# Minibinder design against an Inovirus Gp2 family protein

The target is an Inovirus Gp2 family protein from Alcaligenaceae, or possibly one domain of it.

Target sequence: MKSHRYNPEYQAINFNTTLKALEVHPRLFVVRCDLRFPEVETLAQTDSRVITRFFASLKAKIRADLKRKEKAWRRKLSCNLNYVWVREYGDVNRKKHYHILLFLNKDVYHSLGDYLAIAGNLSSMIRQAWLSATNLNHPDFFPLVEFGRTFYLDKNSADIRFQIQGVLVIADYLAKNLTKRYGDGERSIGSSL

Starting minibinder: MSEETQKKIDELQKRARKEFEEIKEENKDLLDRGAGFDELEEFFDQLADLLQKTEEEIEEAKK

Co-folded model of the target and the binder:
Amino acid sequence: MKSHRYNPEYQAINFNTTLKALEVHPRLFVVRCDLRFPEVETLAQTDSRVITRFFASLKAKIRADLKRKEKAWRRKLSCNLNYVWVREYGDVNRKKHYHILLFLNKDVYHSLGDYLAIAGNLSSMIRQAWLSATNLNHPDFFPLVEFGRTFYLDKNSADIRFQIQGVLVIADYLAKNLTKRYGDGERSIGSSL
Amino acid sequence: MSEETQKKIDELQKRARKEFEEIKEENKDLLDRGAGFDELEEFFDQLADLLQKTEEEIEEAKK
């Protein structure tokens, strides 16, 4: 089994994305989330570009939120969004879904916020970006985005190498090629590189 | 940073790596068969807890 767990090209993408994110921001907030489709058929579930629209929407929401925060904090702020994503298909419903790692500037975003809120925090921004990408403009679809545990990386921490190792274990598992291939010309992995 | 502080940090890092191996052993069946992401949520939670705890312990040792 161990010989089947790793694709070296995907491992390199995960490593380089993590290092790039740390080059841009020395303290990172790392968010794992899953992006799913509803039971009802939608055009978005057959559209290979939905994941690109998601990241474009999320970047736009971050830019708008930074402008609000700059006024409130009286500071120049930046948050470059780095990410990796993997496409997979569900065993039961055979619908695609995405597993995502997001790397954000911890100095701007250090928590997901209240999951009950429909606006005003990072979790609502991520959920709104997915609803925008899928054209499902209603908060009842917020559960299509599920969050896992979050992580911090700090370039100046004495245990930064252990922190990176931990995040890469998760990222490499996202890229693990355990399912049958769907040779449809659509990418099964991508990143902000 | 003092030699004593560095020794404390080295010990904490050694313990963290041992705990990581224990977490992997606790989840061995899932990891060995390449379980799906939903099945691995507890493993990911345990790893996140370990990473956070280790950073907190190291920062405390520097005081």

Every structure and outcome described here is computed, and none rests on a binding measurement.

## Step 1: A16F and T54L

The A16F/T54L variant is predicted to bind worse than its parent, the starting design. In the parent, Ala16 on the binder's first helix rests against target Phe162, while Thr54 on the second helix only grazes Asp159 and Phe162. The variant cannot be placed reliably on the target. Two larger side chains may crowd Phe162, but either mutation could be responsible, and neither is kept.

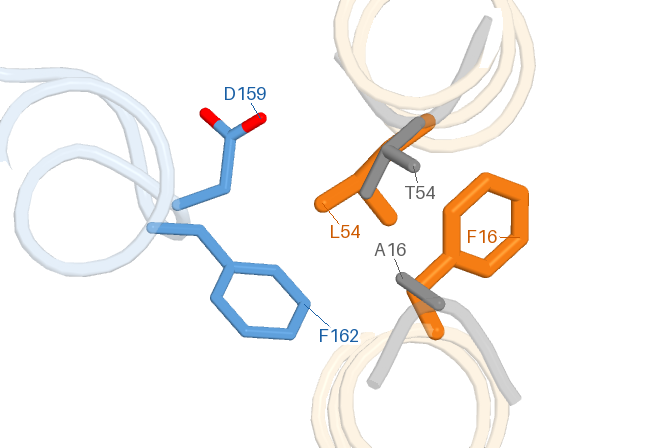
A16F and T54L near target Asp159 and Phe162, with old side chains in gray, new ones in orange and target residues in blue. Only one of the repeated predictions is pictured each time, with dashes for its possible hydrogen bonds; a bond that most other predictions lack is treated as absent in the text.

## Step 2: T54H

With T54H alone, the binder is expected to hold the target more loosely than the parent does. Again, light contact with target Asp159 and Phe162 gives way to an uncertain binding position. Both leucine and histidine are larger than threonine, so this site may have little spare room. Thr54 stays.

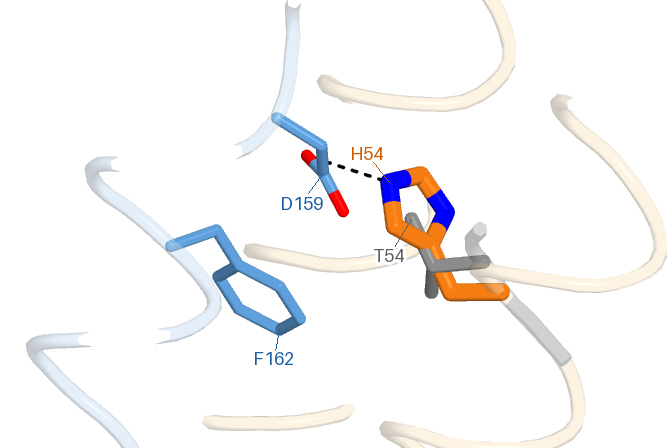
T54H beside target Asp159 and Phe162.

## Step 3: D38Y

Against the target, the D38Y form is predicted to perform on a par with the parent. Binder Asp38, early in the second helix, lies near the similarly charged Asp34 of the target. Tyrosine removes that pairing and hydrogen-bonds to target Glu146. The apparently better chemistry brings no clear benefit, and the mutation is dropped.

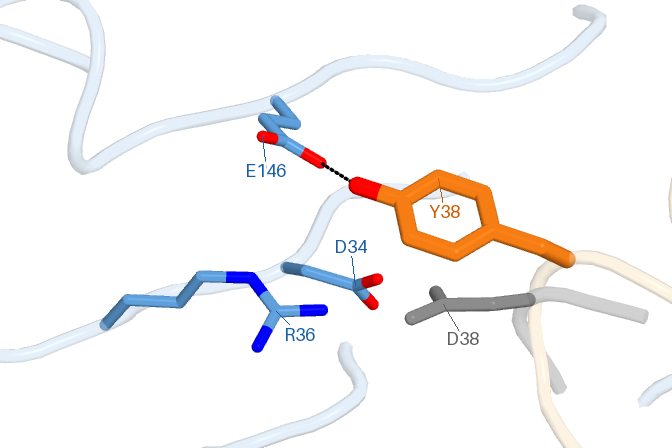
D38Y with target Asp34, Arg36 and Glu146.

## Step 4: I9Y

Following I9Y, predicted binding is essentially unaltered. Ile9, in the binder's first helix, just brushes Ala158 in a target loop, and the larger tyrosine lies against it more fully. Extra contact with so small a side chain seems to be worth little. The parent is retained.

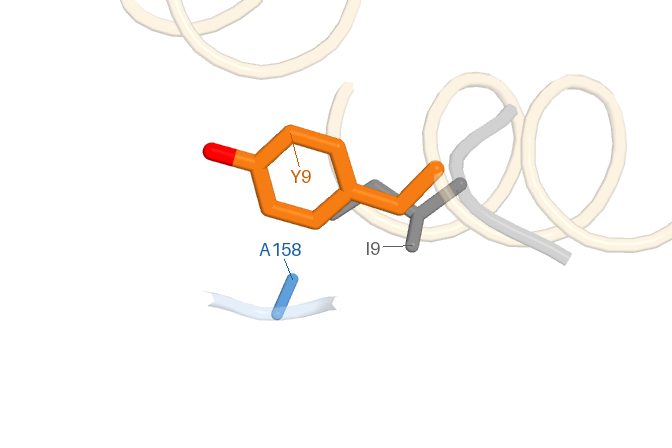
I9Y next to target Ala158.

## Step 5: Q52N

Compared with the parent, the Q52N variant is predicted to bind far better. Gln52, in the binder's second helix, makes only marginal contact with target Arg149. Asparagine, one methylene shorter, hydrogen-bonds to the backbone of target Thr150 and sits against Phe151. Elsewhere, binder Asp45 gains a salt bridge to target Arg32 and a hydrogen bond to the Arg149 backbone, and binder Phe20 reaches target Val169.

The shorter side chain probably presents its amide at a suitable distance from the target backbone, helping the surrounding helix settle. This variant becomes the parent.

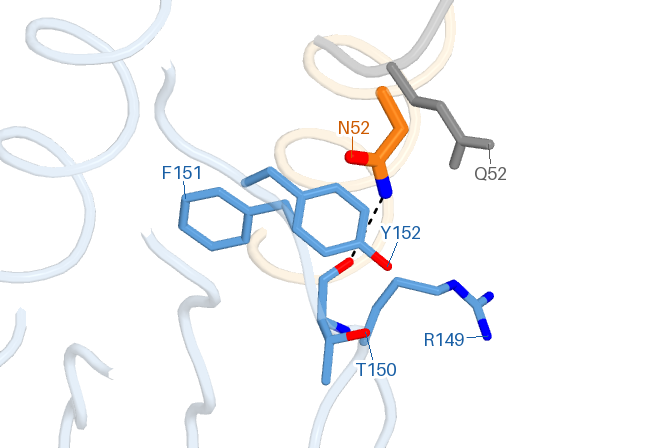
Q52N beside target Arg149, Thr150, Phe151 and Tyr152.

## Step 6: L51Q

With L51Q, the binder is expected to hold the target far more loosely. Leu51, in the second helix, nestles against target Phe151, Phe162 and Gly166, and with glutamine there the model finds no dependable arrangement of the complex. Burying a polar amide in this hydrophobic patch would likely cost it its hydrogen bonds to water. Leu51 is kept.

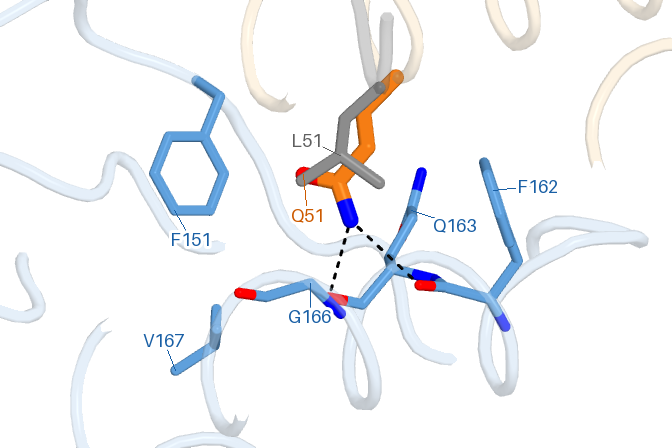
L51Q among target Phe151, Phe162, Gln163, Gly166 and Val167.

## Step 7: G36S and E55H

The G36S/E55H form is predicted to perform better than the parent. Position 36, in the loop between the binder's helices, has no lasting target contact as either residue. Glu55, in the second helix, hydrogen-bonds to target Ser157 and Gln163 but sits close to the negative charges of Asp154 and Asp159. His55 instead lies against both aspartates and hydrogen-bonds to Asp159.

Binder Arg17 gains a hydrogen bond to target Gln165, Asn52 gains one to the target's Tyr152 backbone, and Thr54 closes in on target Phe162. Binder Glu41 loses its salt bridge to target Arg32, and the Leu31 backbone its bond to target Lys176. Relief of charge repulsion is a plausible explanation, although an effect of Ser36 on the loop cannot be excluded. Both mutations carry forward.

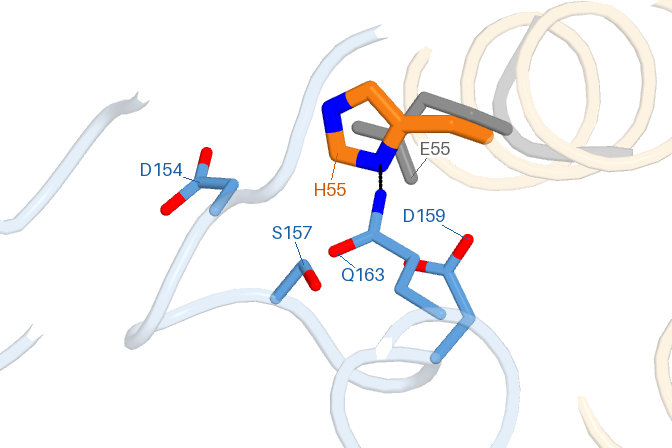
E55H with target Asp154, Ser157, Asp159 and Gln163.

## Step 8: D38N

After D38N, predicted binding is much the same. In this parent, Asp38 is near target Asp34 but also forms a salt bridge with target Arg36. Neutral asparagine avoids the repulsion and hydrogen-bonds to Arg36, while binder Glu41 regains its bridge to target Arg32. The gains and losses may cancel, as they may with tyrosine here. Asp38 remains.

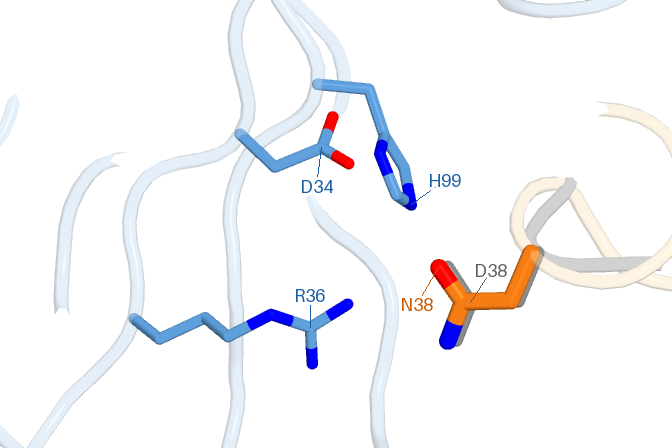
D38N near target Asp34, Arg36 and His99.

## Step 9: L51I

The L51I variant and the parent are about equivalent in predicted binding. Isoleucine keeps the contacts with target Phe151 and Gly166 and exchanges Phe162 for Gln163. Binder Thr54 also loses Phe162, while the backbone of binder Gly34 gains a hydrogen bond to target Tyr173. Set beside L51Q, this suggests that hydrophobicity matters more here than exact shape. The parent is unchanged.

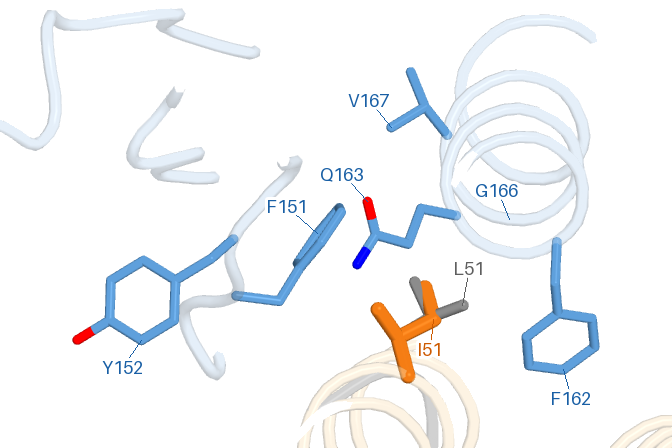
L51I among target Phe151, Tyr152, Phe162, Gln163, Gly166 and Val167.

## Step 10: D45S and L51M

With D45S and L51M, the binder is expected to hold the target about as tightly as the parent does. Ser45, in the second helix, still touches target Arg149 but lacks the aspartate's bond to that backbone and its salt bridge to target Arg32. Binder Glu41 pairs with Arg32 instead, perhaps compensating. Met51 meets target Phe151, Gln163 and Gly166, just as isoleucine does, consistent with a site that accepts several nonpolar shapes. Neither mutation is adopted.

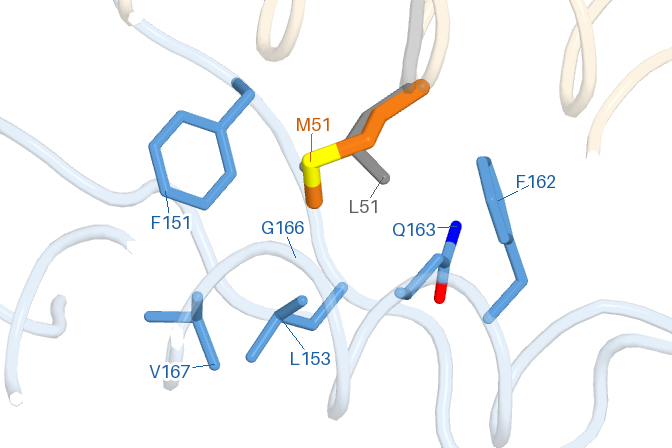
L51M with target Phe151, Leu153, Phe162, Gln163, Gly166 and Val167.

## Step 11: F44L and D45Y

The F44L/D45Y form is predicted to perform far worse than the parent. Phe44, in the binder's second helix, lies against target Arg32, Ile170 and Tyr173. Leucine keeps Arg32 and Ile170 but trades Tyr173 for Leu174. Tyr45 touches target Arg149 without the aspartate's salt bridge or backbone hydrogen bond, and binder Asn52 loses its bond to target Tyr152.

Ser45 gives up the same aspartate interactions in step 10 with little overall effect. The cost may therefore come from the missing ring at 44, the added bulk at 45, or both. The pair is discarded.

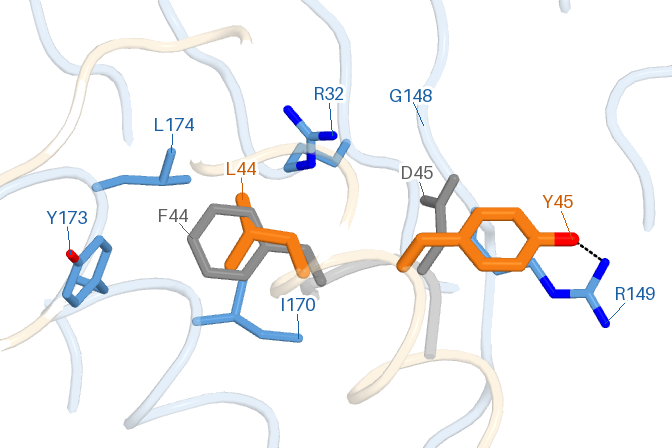
F44L and D45Y with target Arg32, Gly148, Arg149, Ile170, Tyr173 and Leu174.

## Step 12: L50M

Following L50M, predicted binding is greatly reduced. Both leucine and methionine at this second-helix position contact target Phe162, so the contacts do not explain the drop. Branched leucine may fit more snugly or support the binder's fold better than flexible methionine. Leu50 stays.

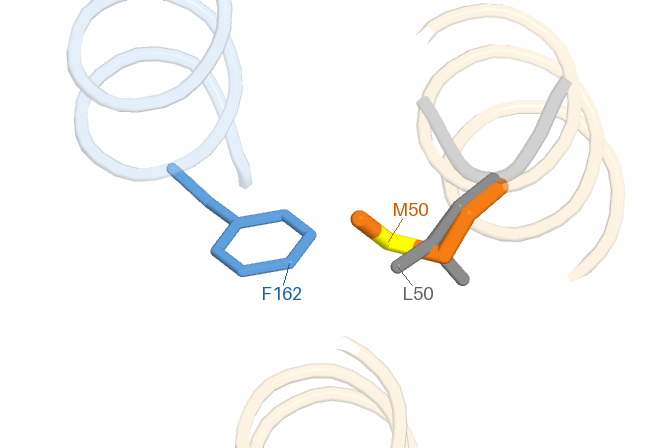
L50M against target Phe162.

## Step 13: F37G

Set against the parent, the F37G variant is predicted to bind better. Phe37, at the start of the binder's second helix, contacts target His99, Tyr173 and Leu174. Glycine gives these up, and its backbone hydrogen-bonds to target Glu88. Binder Asp38 gains a hydrogen bond to target His97, though it also nears the negative Glu88, and binder Phe44 now reaches target Leu174.

Further along the helix, Leu47, Asn52 and His55 lose their contacts with target Gly166, Tyr152 and Asp154, respectively. Removing the ring may let the helix start approach the target more closely, with Phe44 taking over some of the hydrophobic contact. This variant becomes the parent.

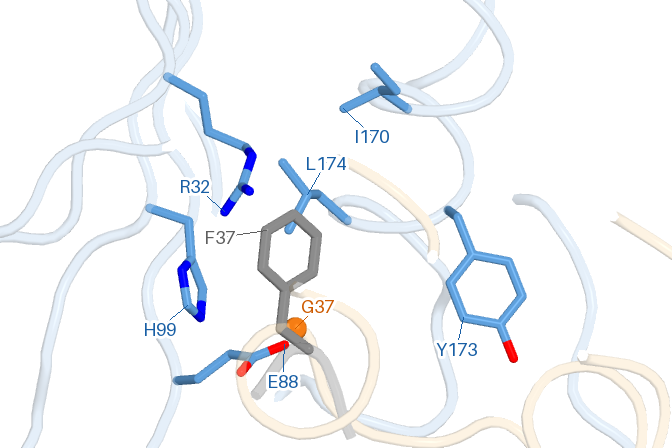
F37G near target Arg32, Glu88, His99, Ile170, Tyr173 and Leu174.

## Step 14: A48P and H55Y

With A48P and H55Y, the binder is expected to hold the target more loosely. Pro48 keeps alanine's contacts with target Arg149 and Phe151 and adds Ile170. Tyr55 leaves target Asp159 for Tyr152, Asp154 and Ser157, hydrogen-bonding to Asp154. The bond from binder Gly37 to target Glu88 disappears. Proline lacks a backbone NH and may distort the middle of the second helix, but its effect cannot be separated from the tyrosine's. Both are dropped.

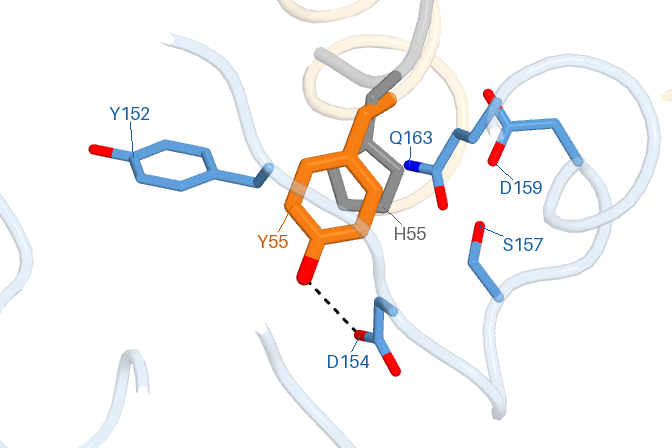
H55Y with target Tyr152, Asp154, Ser157, Asp159 and Gln163.

## Step 15: I58V

The I58V form is predicted to perform level with the parent. Near the end of the binder's second helix, either residue rests against target Asp159, and the variant adds a hydrogen bond from the backbone of binder His55 to that aspartate. Isoleucine's extra carbon appears to matter little. The parent is retained.

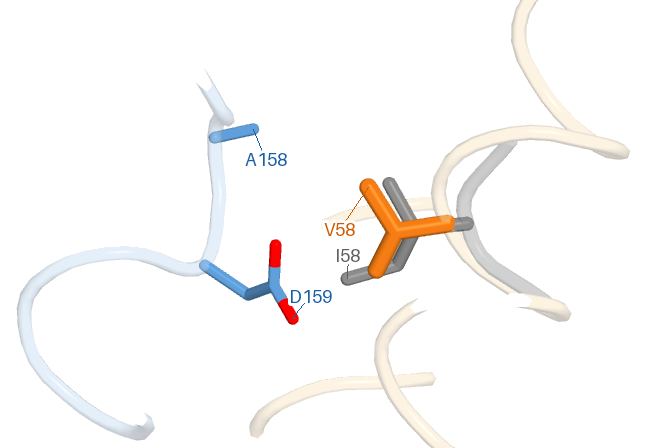
I58V beside target Ala158 and Asp159.

## Step 16: L40F and D49S

After L40F and D49S, both in the second helix, predicted binding is reduced. Phe40 touches target Tyr173 as leucine does, with no new partner. Ser49 replaces the aspartate's salt bridge and close contact with target Arg149 by a hydrogen bond. Weaker charge attraction could account for the decline, as could the larger residue at 40. Neither is kept.

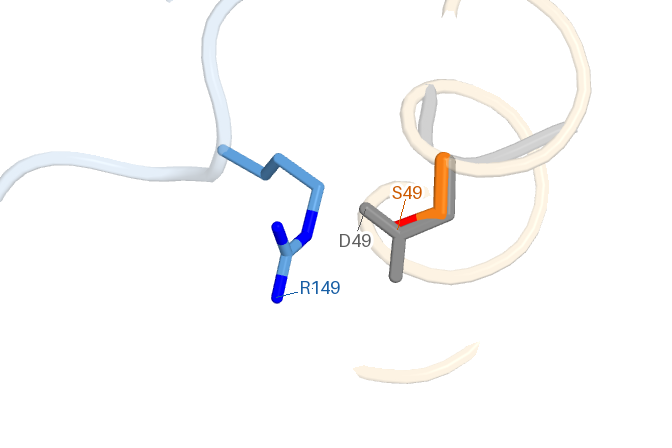
D49S next to target Arg149.

## Step 17: R33Y and F44E

The R33Y/F44E variant is predicted to bind worse than the parent. Arg33, at the end of the binder's first helix, has no consistent target partner, whereas tyrosine touches target Met1. Glu44 stays against target Arg32 and Ile170 and forms a salt bridge with Arg32, but loses Tyr173 and Leu174. Binder Gly37 and Asp38 also lose their links to target Glu88 and Arg36, respectively.

A salt bridge may be a poor substitute for the ring's hydrophobic contact, although Tyr33 could contribute to the loss. The parent stands.

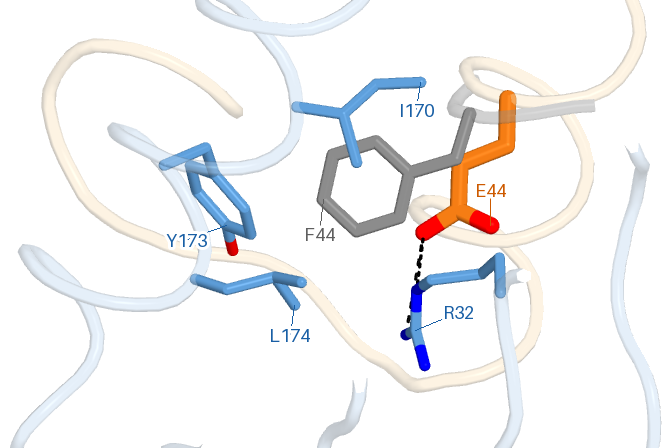
F44E with target Arg32, Ile170, Tyr173 and Leu174.

## Step 18: K24L

With K24L, the binder is expected to hold the target much as the parent does. Neither lysine nor leucine at this first-helix position makes sustained contact with the target, which probably explains the lack of effect. The mutation is not adopted.

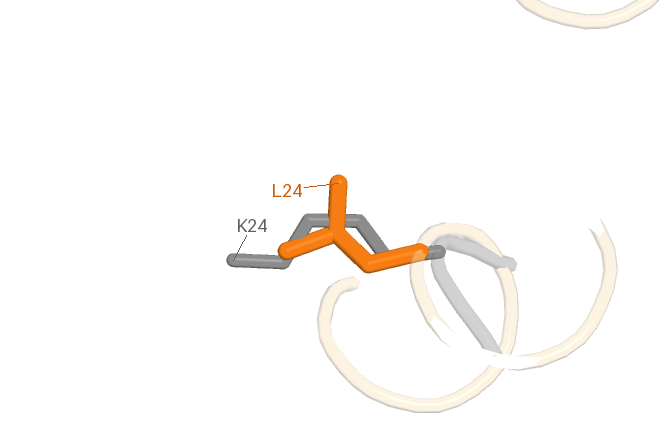
K24L on the binder, with no target residue close enough to be drawn.

## Final design

The best design is the step 13 variant, carrying G36S, F37G, Q52N and E55H. It is predicted to bind far better than the starting design, and its interface is modelled with confidence.

Final sequence: MSEETQKKIDELQKRARKEFEEIKEENKDLLDRGASGDELEEFFDQLADLLNKTHEEIEEAKK

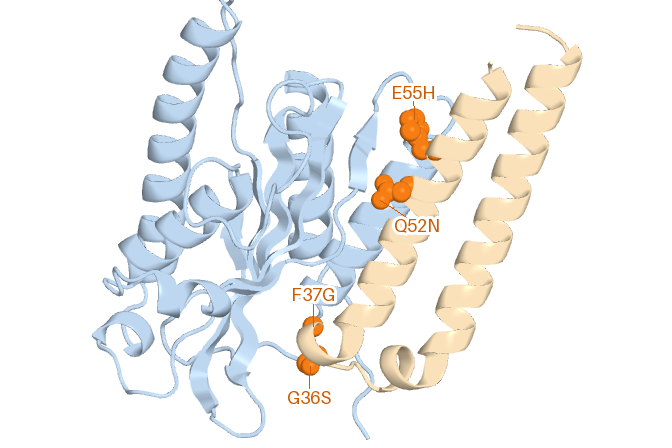
The whole final complex, with the target in pale blue, the binder in pale orange and side chains that differ from the start as orange spheres.

## What the target wants from a binder

The predictions favor hydrophobic coverage of the target helix running from Phe162 to Leu174. Binder Ala16, Phe20, Leu50, Leu51 and Thr54 gather around Phe162, while Leu31, Leu40, Phe43, Phe44 and Leu47 cover the region of Val169, Ile170, Tyr173 and Leu174. Position 51 needs a nonpolar side chain but allows some variety, whereas position 50 strongly prefers leucine to methionine. Phenylalanine is the safest choice at 44, although its replacements appear only alongside other mutations.

Around this core, the predictions favor well-fitted polar groups. The clearest gain comes from a short amide, Asn52, that bonds to the target's Thr150 backbone. Binder Asp45 and Asp49 complement target Arg32 and Arg149, though Asp45 seems replaceable by serine. Histidine at 55, introduced together with Ser36, appears to suit target Asp154 and Asp159 better than glutamate. At 37, glycine is favored over phenylalanine, with its backbone bonding to target Glu88.

The changes to avoid are a polar residue at 51, methionine at 50 and added bulk at 54. Extra bulk at 16 or 45, proline at 48 and loss of the charge at 49 are also suspect, on the weaker evidence of paired mutations. The substitutions tried at 9, 24, 38 and 58 make little predicted difference, even when they add a contact.